A helical minibinder against the phosphatase KdsC

The starting design was a 73-residue, three-helix minibinder set against the N-terminal helix of KdsC, the 3-deoxy-D-manno-octulosonate 8-phosphate phosphatase of Brachyspira. All structures and effects on binding described here are presumably reasonable estimates from a structure prediction model, and none was measured.

Target sequence: MNIRDYISYLLNKSKLKKVKLLISDIDGVMTDGRLVFDDNGVESKFFNTQDGMGIVLALKAGIKIAVISGSNSKAIKTRFDKFRRHGFEDLILGEENKMPIVLTLMEKYGLKKEEIAYIGDDLIDLSVMKYVGLSFSPKDAHYEALKAANVIIHKRGGYGAVRVVIDMLLKSKGIYDEIISKI

Starting design: MTKEEERALWQQFDRRAEELAAQIMKRHAERVKAMGGGDADLARALRDADVDPAEAELEERHRRIEEEIRRRN

Folding the sequences together gives this model.
């Protein structure tokens, strides 16, 4: 974690401690935002393994993870199926209007907006980013998302930005050093 | 170098990083408060701030630890 992310962590430590649910987009957040199609029209995605380890650690620490994406590809389902054994439940695909889904997740888990973190990168994320208790963007997000974010992560989308957010959550809850020592 | 010695170097780095980040935050908080600002103004000031000399100190400390580990291995 670079020094700018350390500063963001310290500034937001009290808000980070409240977070019980992290909601993330896929494209431009867990990926670099490029679309890859083969000659048969099959969509592929490049995921980052550091984000994957982060998701497992968050779930084991009792932090819920949800994904809301306008994309609906088998690659996403395949990627996230492996996390179900660790308690991952909320994969919402093919949805462009994200705010009603966030409200549904809040009701499902009995959460207040202060208990939700959101990481997004583009215009479709703005309503959620302005609503939740703590919002993030990768450093290469669209400039409107950068303006709306409470915290800008000093990583590009698909290059570990989600992992940095999860590390901040684990540090804020006092469990990061314990979890790392066990690996 | 032992794993315990290596871990101690990184723990010392983390403690210093927290101290320096807190000093940066305190300086900005004092300026924001003097201007009548609150927490939102502080968060914005920290997000938009220029690179602080303390950031360079941390980068140099990180490099020195990496060199020490490499030299001893």
């Amino acid at each position: 974690m670079n020094i700018r992310d350390y500063i963001s962590y310290l500034l937001n430590k009290s808000k980070l401690k409240k977070v019980k649910l992290l909601i993330s987009d896929i494209d431009g957040v867990m990926t670099d935002g490029r679309l890859v199609f083969d000659d048969n029209g099959v969509e592929s995605k490049f995921f980052n393994t550091q984000d994957g380890m982060g998701i497992v650690l968050a779930l084991k620490a009792g932090i819920k993870i949800a994904v809301i994406s306008g994309s609906n590809s088998k690659a996403i389902k395949t990627r996230f199926d492996k996390f179900r054994r660790h308690g991952f439940e909320d994969l919402i695909l093919g949805e462009e209007n994200k705010m009603p889904i966030v409200l549904t997740l809040m009701e499902k888990y009995g959460l207040k907006k202060e208990e939700i973190a959101y990481i997004g990168d583009d215009l479709i994320d703005l309503s959620v980013m302005k609503y939740v208790g703590l919002s993030f963007s990768p450093k290469d997000a669209h400039y409107e998302a950068l303006k709306a974010a409470n915290v800008i992560i000093h990583k590009r989308g698909g290059y570990g930005a989600v992992r940095v957010v999860i590390d901040m959550l684990l540090k804020s809850k006092g469990i990061y050093d314990e979890i790392i020592s066990k690996i | 170098m032992t794993k315990e010695e290596e871990r101690a170097l990184w723990q010392q780095f983390d403690r210093r990083a927290e101290e320096l980040a807190a000093q940066i935050m305190k300086r900005h908080a004092e300026r924001v408060k003097a201007m009548g600002g609150g927490d939102a103004d502080l968060a914005r000031a920290l997000r938009d701030a220029d690179v602080d000399p303390a950031e360079a100190e941390l980068e140099e400390r990180h490099r020195r630890i990496e060199e020490e580990i490499r030299r001893r291995n």

From the binder's first helix, D14 hydrogen-bonded to target Y6, A21 and I24 lay against target I7, and M25 covered target L10 and L11. In the second helix, L46 met target I7 and L11, and R47 rested on target I152. Loop residue A49 made a backbone hydrogen bond to target R4. In the third helix, E55 and L58 packed against target I3, and E55 also formed a salt bridge with target R4. Each variant was made from the working design, the best one up to that point, and compared with it.

The first variant combined A to V at position 17 with L to A at position 42, and it scored below the starting design. A17 had only grazed target I3, and L42 had only grazed target L11. The variant could not be placed on the target with confidence, so its contacts are unknown. Valine's branched side chain may fit poorly in the first helix, or shortening L42 may have removed useful support. Neither replacement was kept.

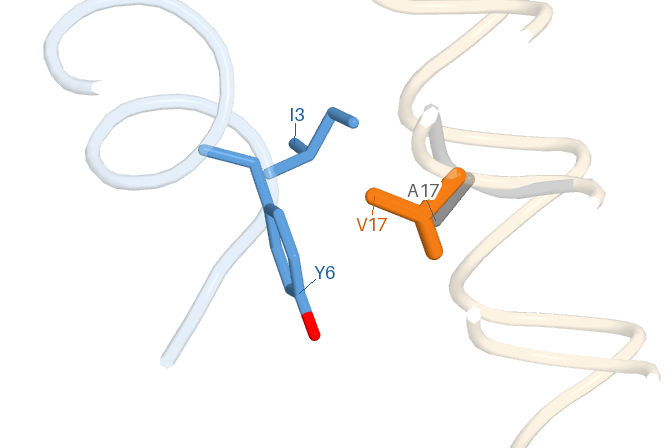
A to V at binder position 17, laid onto the earlier pose near target I3 and Y6, with the old side chain gray, the new one orange and target residues blue. Throughout, dashed lines are the polar contacts of just the one model drawn; some don't hold up in repeat predictions, and the text doesn't count them.

Replacing A with D at position 22 gave a variant that scored far above the starting design and became the working design. Both side chains merely brushed target L10, so the local contact does not explain the gain. Elsewhere, binder Q11 came against target D177, and binder V51 against target I3 and R4. Binder R47 left target I152, and binder E55 lost its salt bridge to target R4. The benefit may have come from this slightly different seating of the binder.

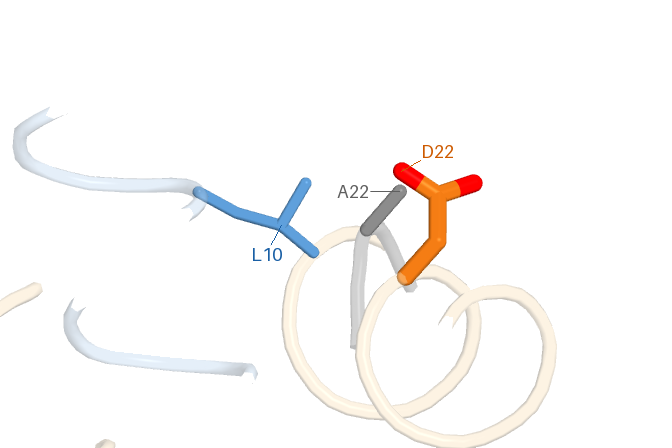
A to D at binder position 22, beside target L10.

With Q to R at position 11, the variant scored above the working design and took its place. Like glutamine, arginine lay against target D177, while binder M25 lost a contact with target I7. A long, positively charged side chain is a plausible partner for an aspartate, but no salt bridge appeared, so any electrostatic benefit is an inference.

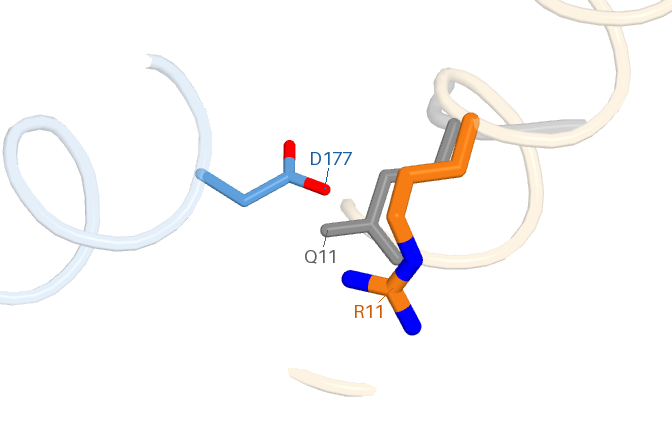
Q to R at binder position 11, beside target D177.

The pair D to Y at position 14 and L to I at position 46 scored far below the working design. D14 had hydrogen-bonded to target Y6 and formed a salt bridge with target K171. L46 had packed against target I7 and L11, with a backbone hydrogen bond to target R4. No reliable pose emerged for the variant. Tyrosine gives up the charge that paired with the lysine, and isoleucine moves a branch closer to the backbone, so either could have been responsible.

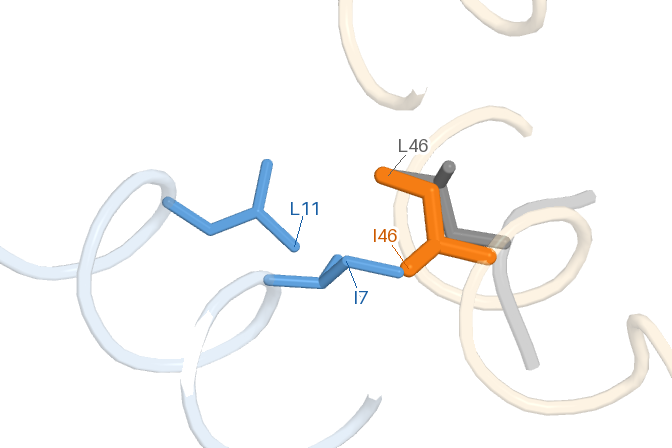
L to I at binder position 46, laid onto the earlier pose near target I7 and L11.

A charge reversal, R to E at position 47, also scored far below the working design. The backbone hydrogen bond to target R4 survived, and the glutamate added packing against target I152 and a hydrogen bond to target H154. These contacts do not account for the loss, but they show that a residue can reach more of the target without improving the design. Arginine stayed.

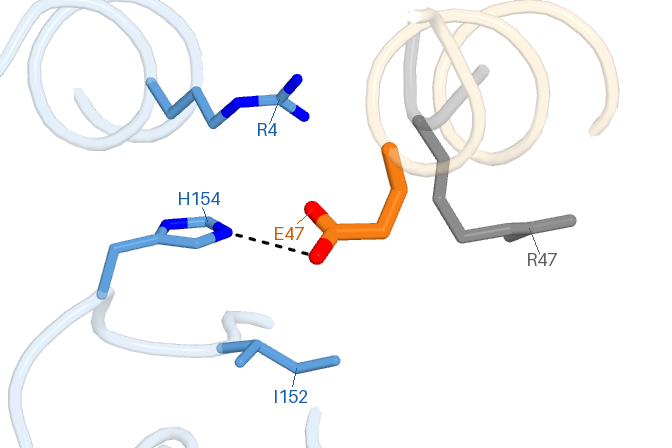
R to E at binder position 47, with target R4, I152 and H154.

R to H at position 11, together with F to E at position 13, put the variant far below the working design. Where arginine had rested on target D177, the shorter histidine scarcely reached it. F13 had made a light contact with target Y6, and glutamate made no lasting contact at all. Both positions thus withdrew from the target, and their shares of the loss cannot be separated.

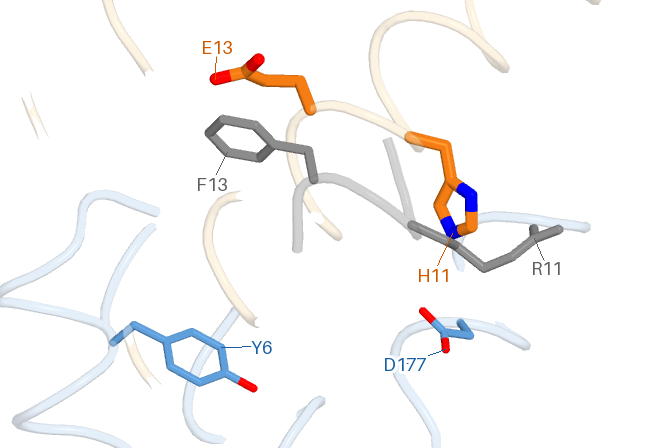
R to H at binder position 11 and F to E at position 13, with target Y6 and D177.

The variant with E to Y at position 18 scored about level with the working design. The glutamate had packed against target Y6 and formed a salt bridge with target K171. Tyrosine gave up that bridge but spread across target Y6, Y9 and L10, and binder E55 gained a hydrogen bond to target N2. Broader aromatic packing seems to have made up for the lost charge pair. With no net gain, E18 was retained.

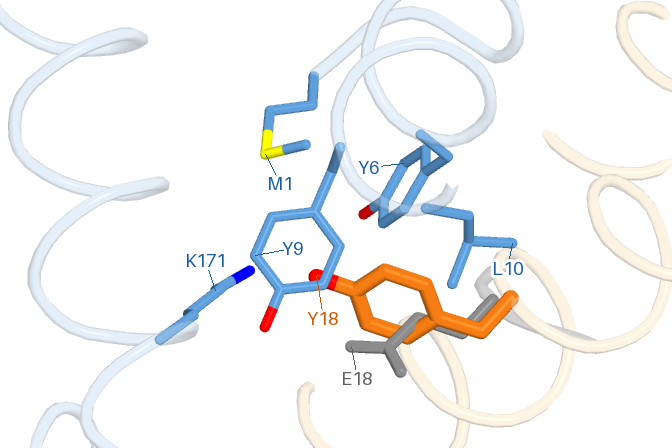
E to Y at binder position 18, with target M1, Y6, Y9, L10 and K171.

Changing L to Y at position 58 produced a score far below that of the working design. Leucine had packed against target I3. Tyrosine extended over target M1, N2 and I3 and hydrogen-bonded to the backbone of M1. Meanwhile binder R7 met target S181, and binder D14 came close to the like charge of target D177. The larger ring may have nudged the binder toward this repulsive pairing, and a hydrogen bond to a presumably mobile chain end would offer little in return.

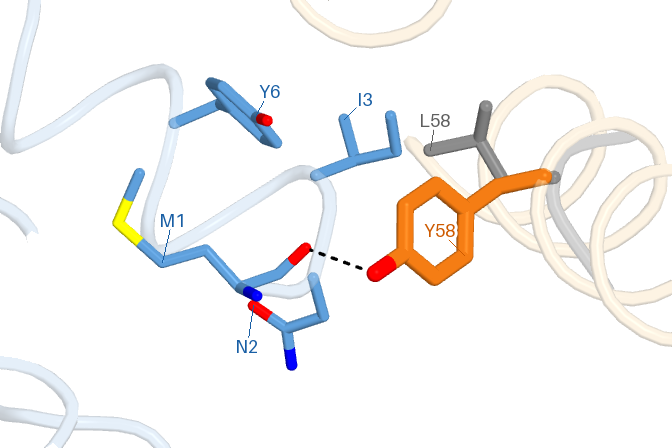
L to Y at binder position 58, with target M1, N2, I3 and Y6.

A to G at position 17 and M to I at position 25 together scored above the working design, and both were carried forward. A17 had by then been packing against target Y6, whereas glycine only skimmed target I3 and Y6. Isoleucine kept the methionine's contacts with target L10 and L11 and also reached I7. Binder L58 gained a contact with target Y6. The branched isoleucine may suit this aliphatic patch, and glycine may have let the helices settle closer, but neither replacement was tested alone.

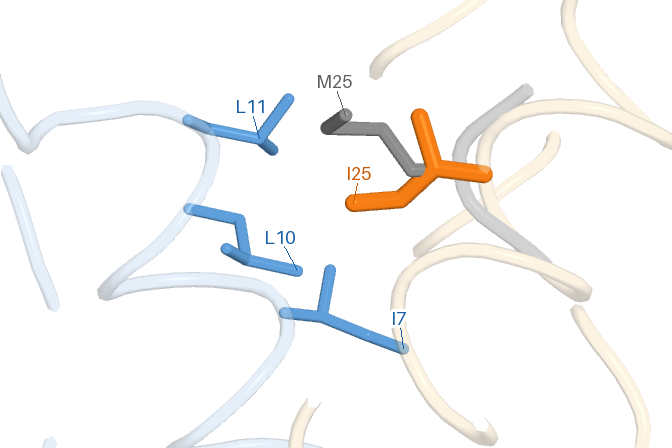
M to I at binder position 25, with target I7, L10 and L11.

G to D at position 17 then scored far below the new working design. The aspartate pressed against target Y6, which glycine had hardly touched, and the neighboring binder E18 lost its salt bridge to target K171. Adding bulk and a negative charge beside the aromatic ring probably disturbed the local fit. This agrees with the earlier valine variant in suggesting that position 17 has little room, although that variant carried another replacement too.

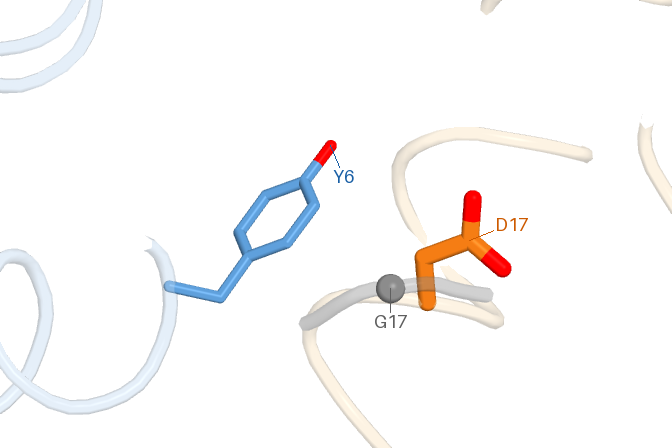
G to D at binder position 17, beside target Y6.

D to F at position 22 left the score essentially unchanged. Phenylalanine, like aspartate, made only glancing contact with target L10, while binder I24 packed against target I7. Since such different side chains did equally well, the earlier gain over alanine is unlikely to have depended on the negative charge. D22 remained.

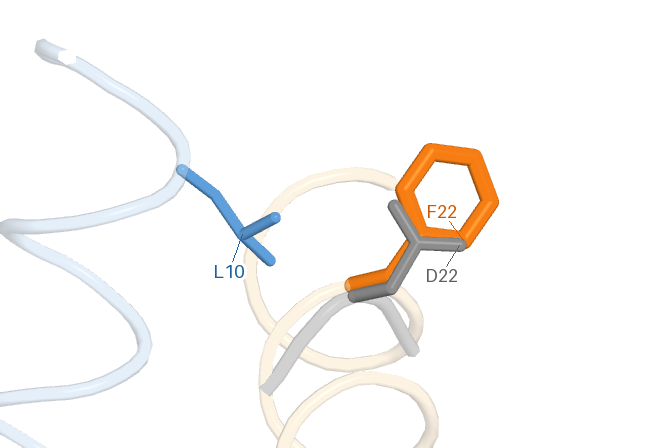
D to F at binder position 22, beside target L10.

For R to Y at position 11, the score was about even with that of the working design. Tyrosine lay against target D177 as arginine had, and binder E18 added packing against target K171. A positive charge was therefore not essential here. Arginine and tyrosine are both longer than glutamine and histidine, which suggests that reach mattered more. R11 was kept.

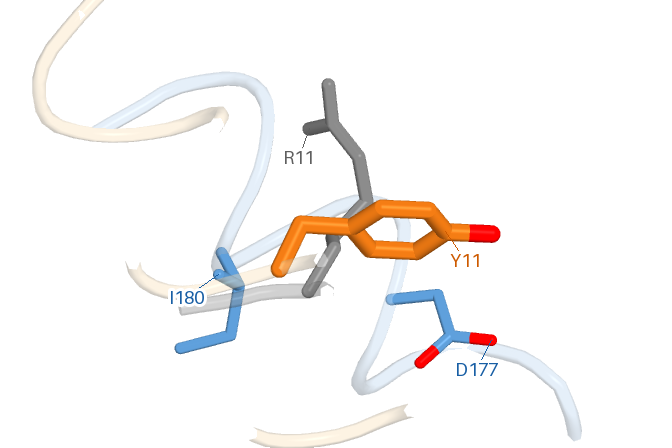
R to Y at binder position 11, with target D177 and I180.

Combining E to V at position 18 with L to Q at position 58 dropped the score far below that of the working design. E18 had engaged target Y6 and K171, and L58 had covered target I3 and Y6. The model found no dependable pose for the variant. Valine offers neither glutamate's charge nor tyrosine's broad face, and glutamine brings a polar amide to a hydrophobic contact. Either or both could explain the loss.

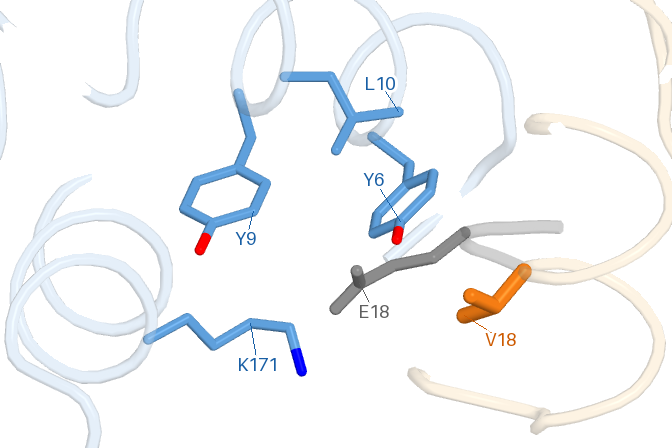
E to V at binder position 18, with target Y6, Y9, L10 and K171.

L to V at position 20 scored far below the working design. Leucine had packed against target I3, but the shorter valine held no steady contact, and the binder shifted on the target. Binder R11 left target D177, binder D14 lost its salt bridge to target K171, and binder E18 left target Y6 and paired with target K13. Binder F13 moved onto target I3 and Y6. The length of L20 appears to help keep the whole first helix in register.

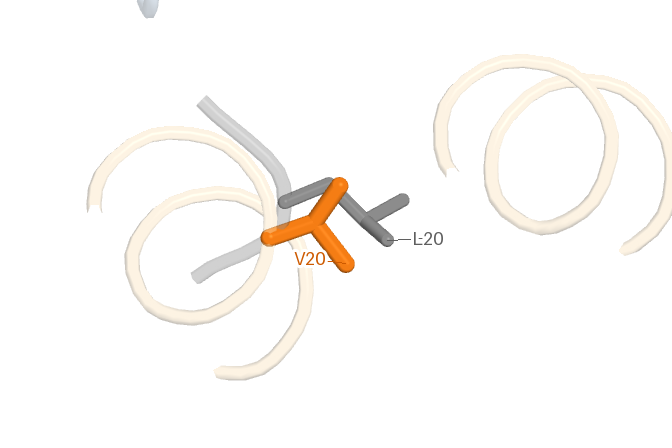
L to V at binder position 20, with the old binder laid onto the new pose and no target residue close enough to be drawn.

Another shortening, I to V at position 24, scored on a par with the working design. Isoleucine had been in light contact with target I3 and I7, and valine packed against I7. The extra carbon of isoleucine seems to have contributed little, and I24 was left in place.

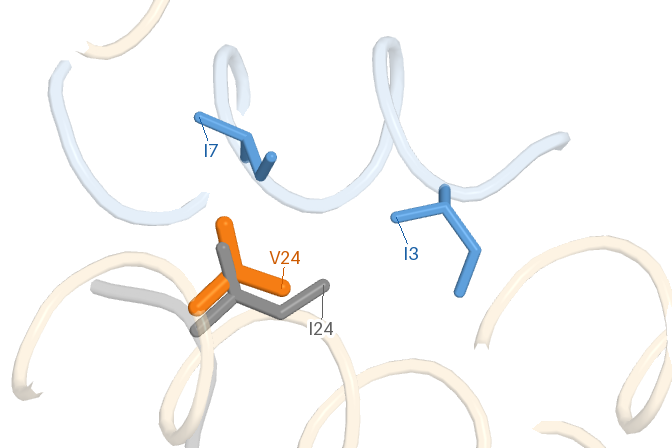
I to V at binder position 24, with target I3 and I7.

With F to Y at position 13, the variant roughly matched the working design in score and was not adopted. Phenylalanine had brushed target Y6, and tyrosine brushed both Y6 and M1. At this edge of the interface, the added hydroxyl found no hydrogen-bonding partner on the target.

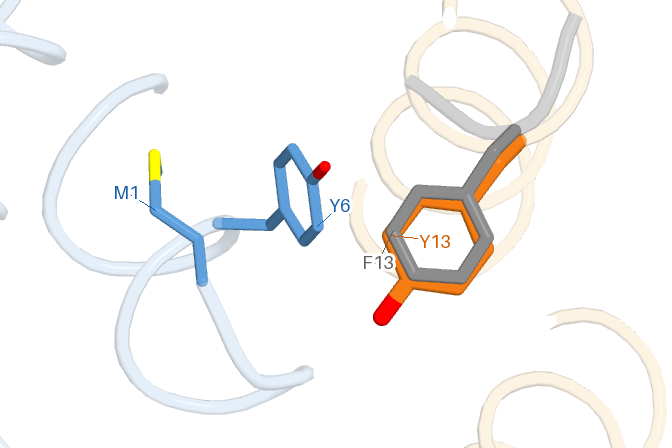
F to Y at binder position 13, with target M1 and Y6.

The best design overall carried Q to R at position 11, A to G at position 17, A to D at position 22 and M to I at position 25. It scored far above the starting design, and its interface was predicted with confidence.

Final design: MTKEEERALWRQFDRRGEELADQIIKRHAERVKAMGGGDADLARALRDADVDPAEAELEERHRRIEEEIRRRN

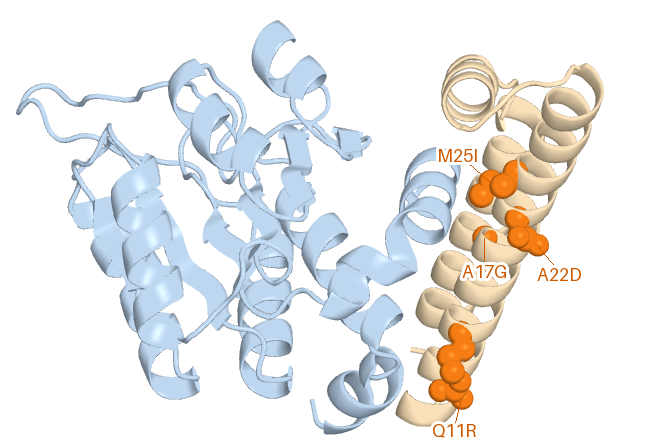
The whole final complex, with the target pale blue, the binder pale orange and the side chains that differ from the start shown as orange spheres.

The predictions favor a binder that covers the hydrophobic face of the target's N-terminal helix with closely fitted aliphatic side chains. Binder L20, V51, A54 and L58 surround target I3, helped by E55, while binder A21, I25 and L46 cover the stretch formed by target Y6, I7, L10 and L11. Backbone hydrogen bonds from binder positions 46, 47 and 49 hold target R4. On the polar flank, binder D14 and E18 meet target Y6 and K171, although a tyrosine at 18 can trade the salt bridge for packing. Binder position 11 does best with a long side chain, arginine or tyrosine, against target D177, and binder R7 rests on target I180 and S181.

The predictions also favor keeping binder position 17 very small and position 22 as aspartate or phenylalanine rather than alanine, with room for conservative replacements at 13 and 24. They argue against shortening L20 to valine, enlarging L58 to tyrosine, reversing the charge of R47 or placing an aspartate at 17, each of which alone made the predicted binding much poorer.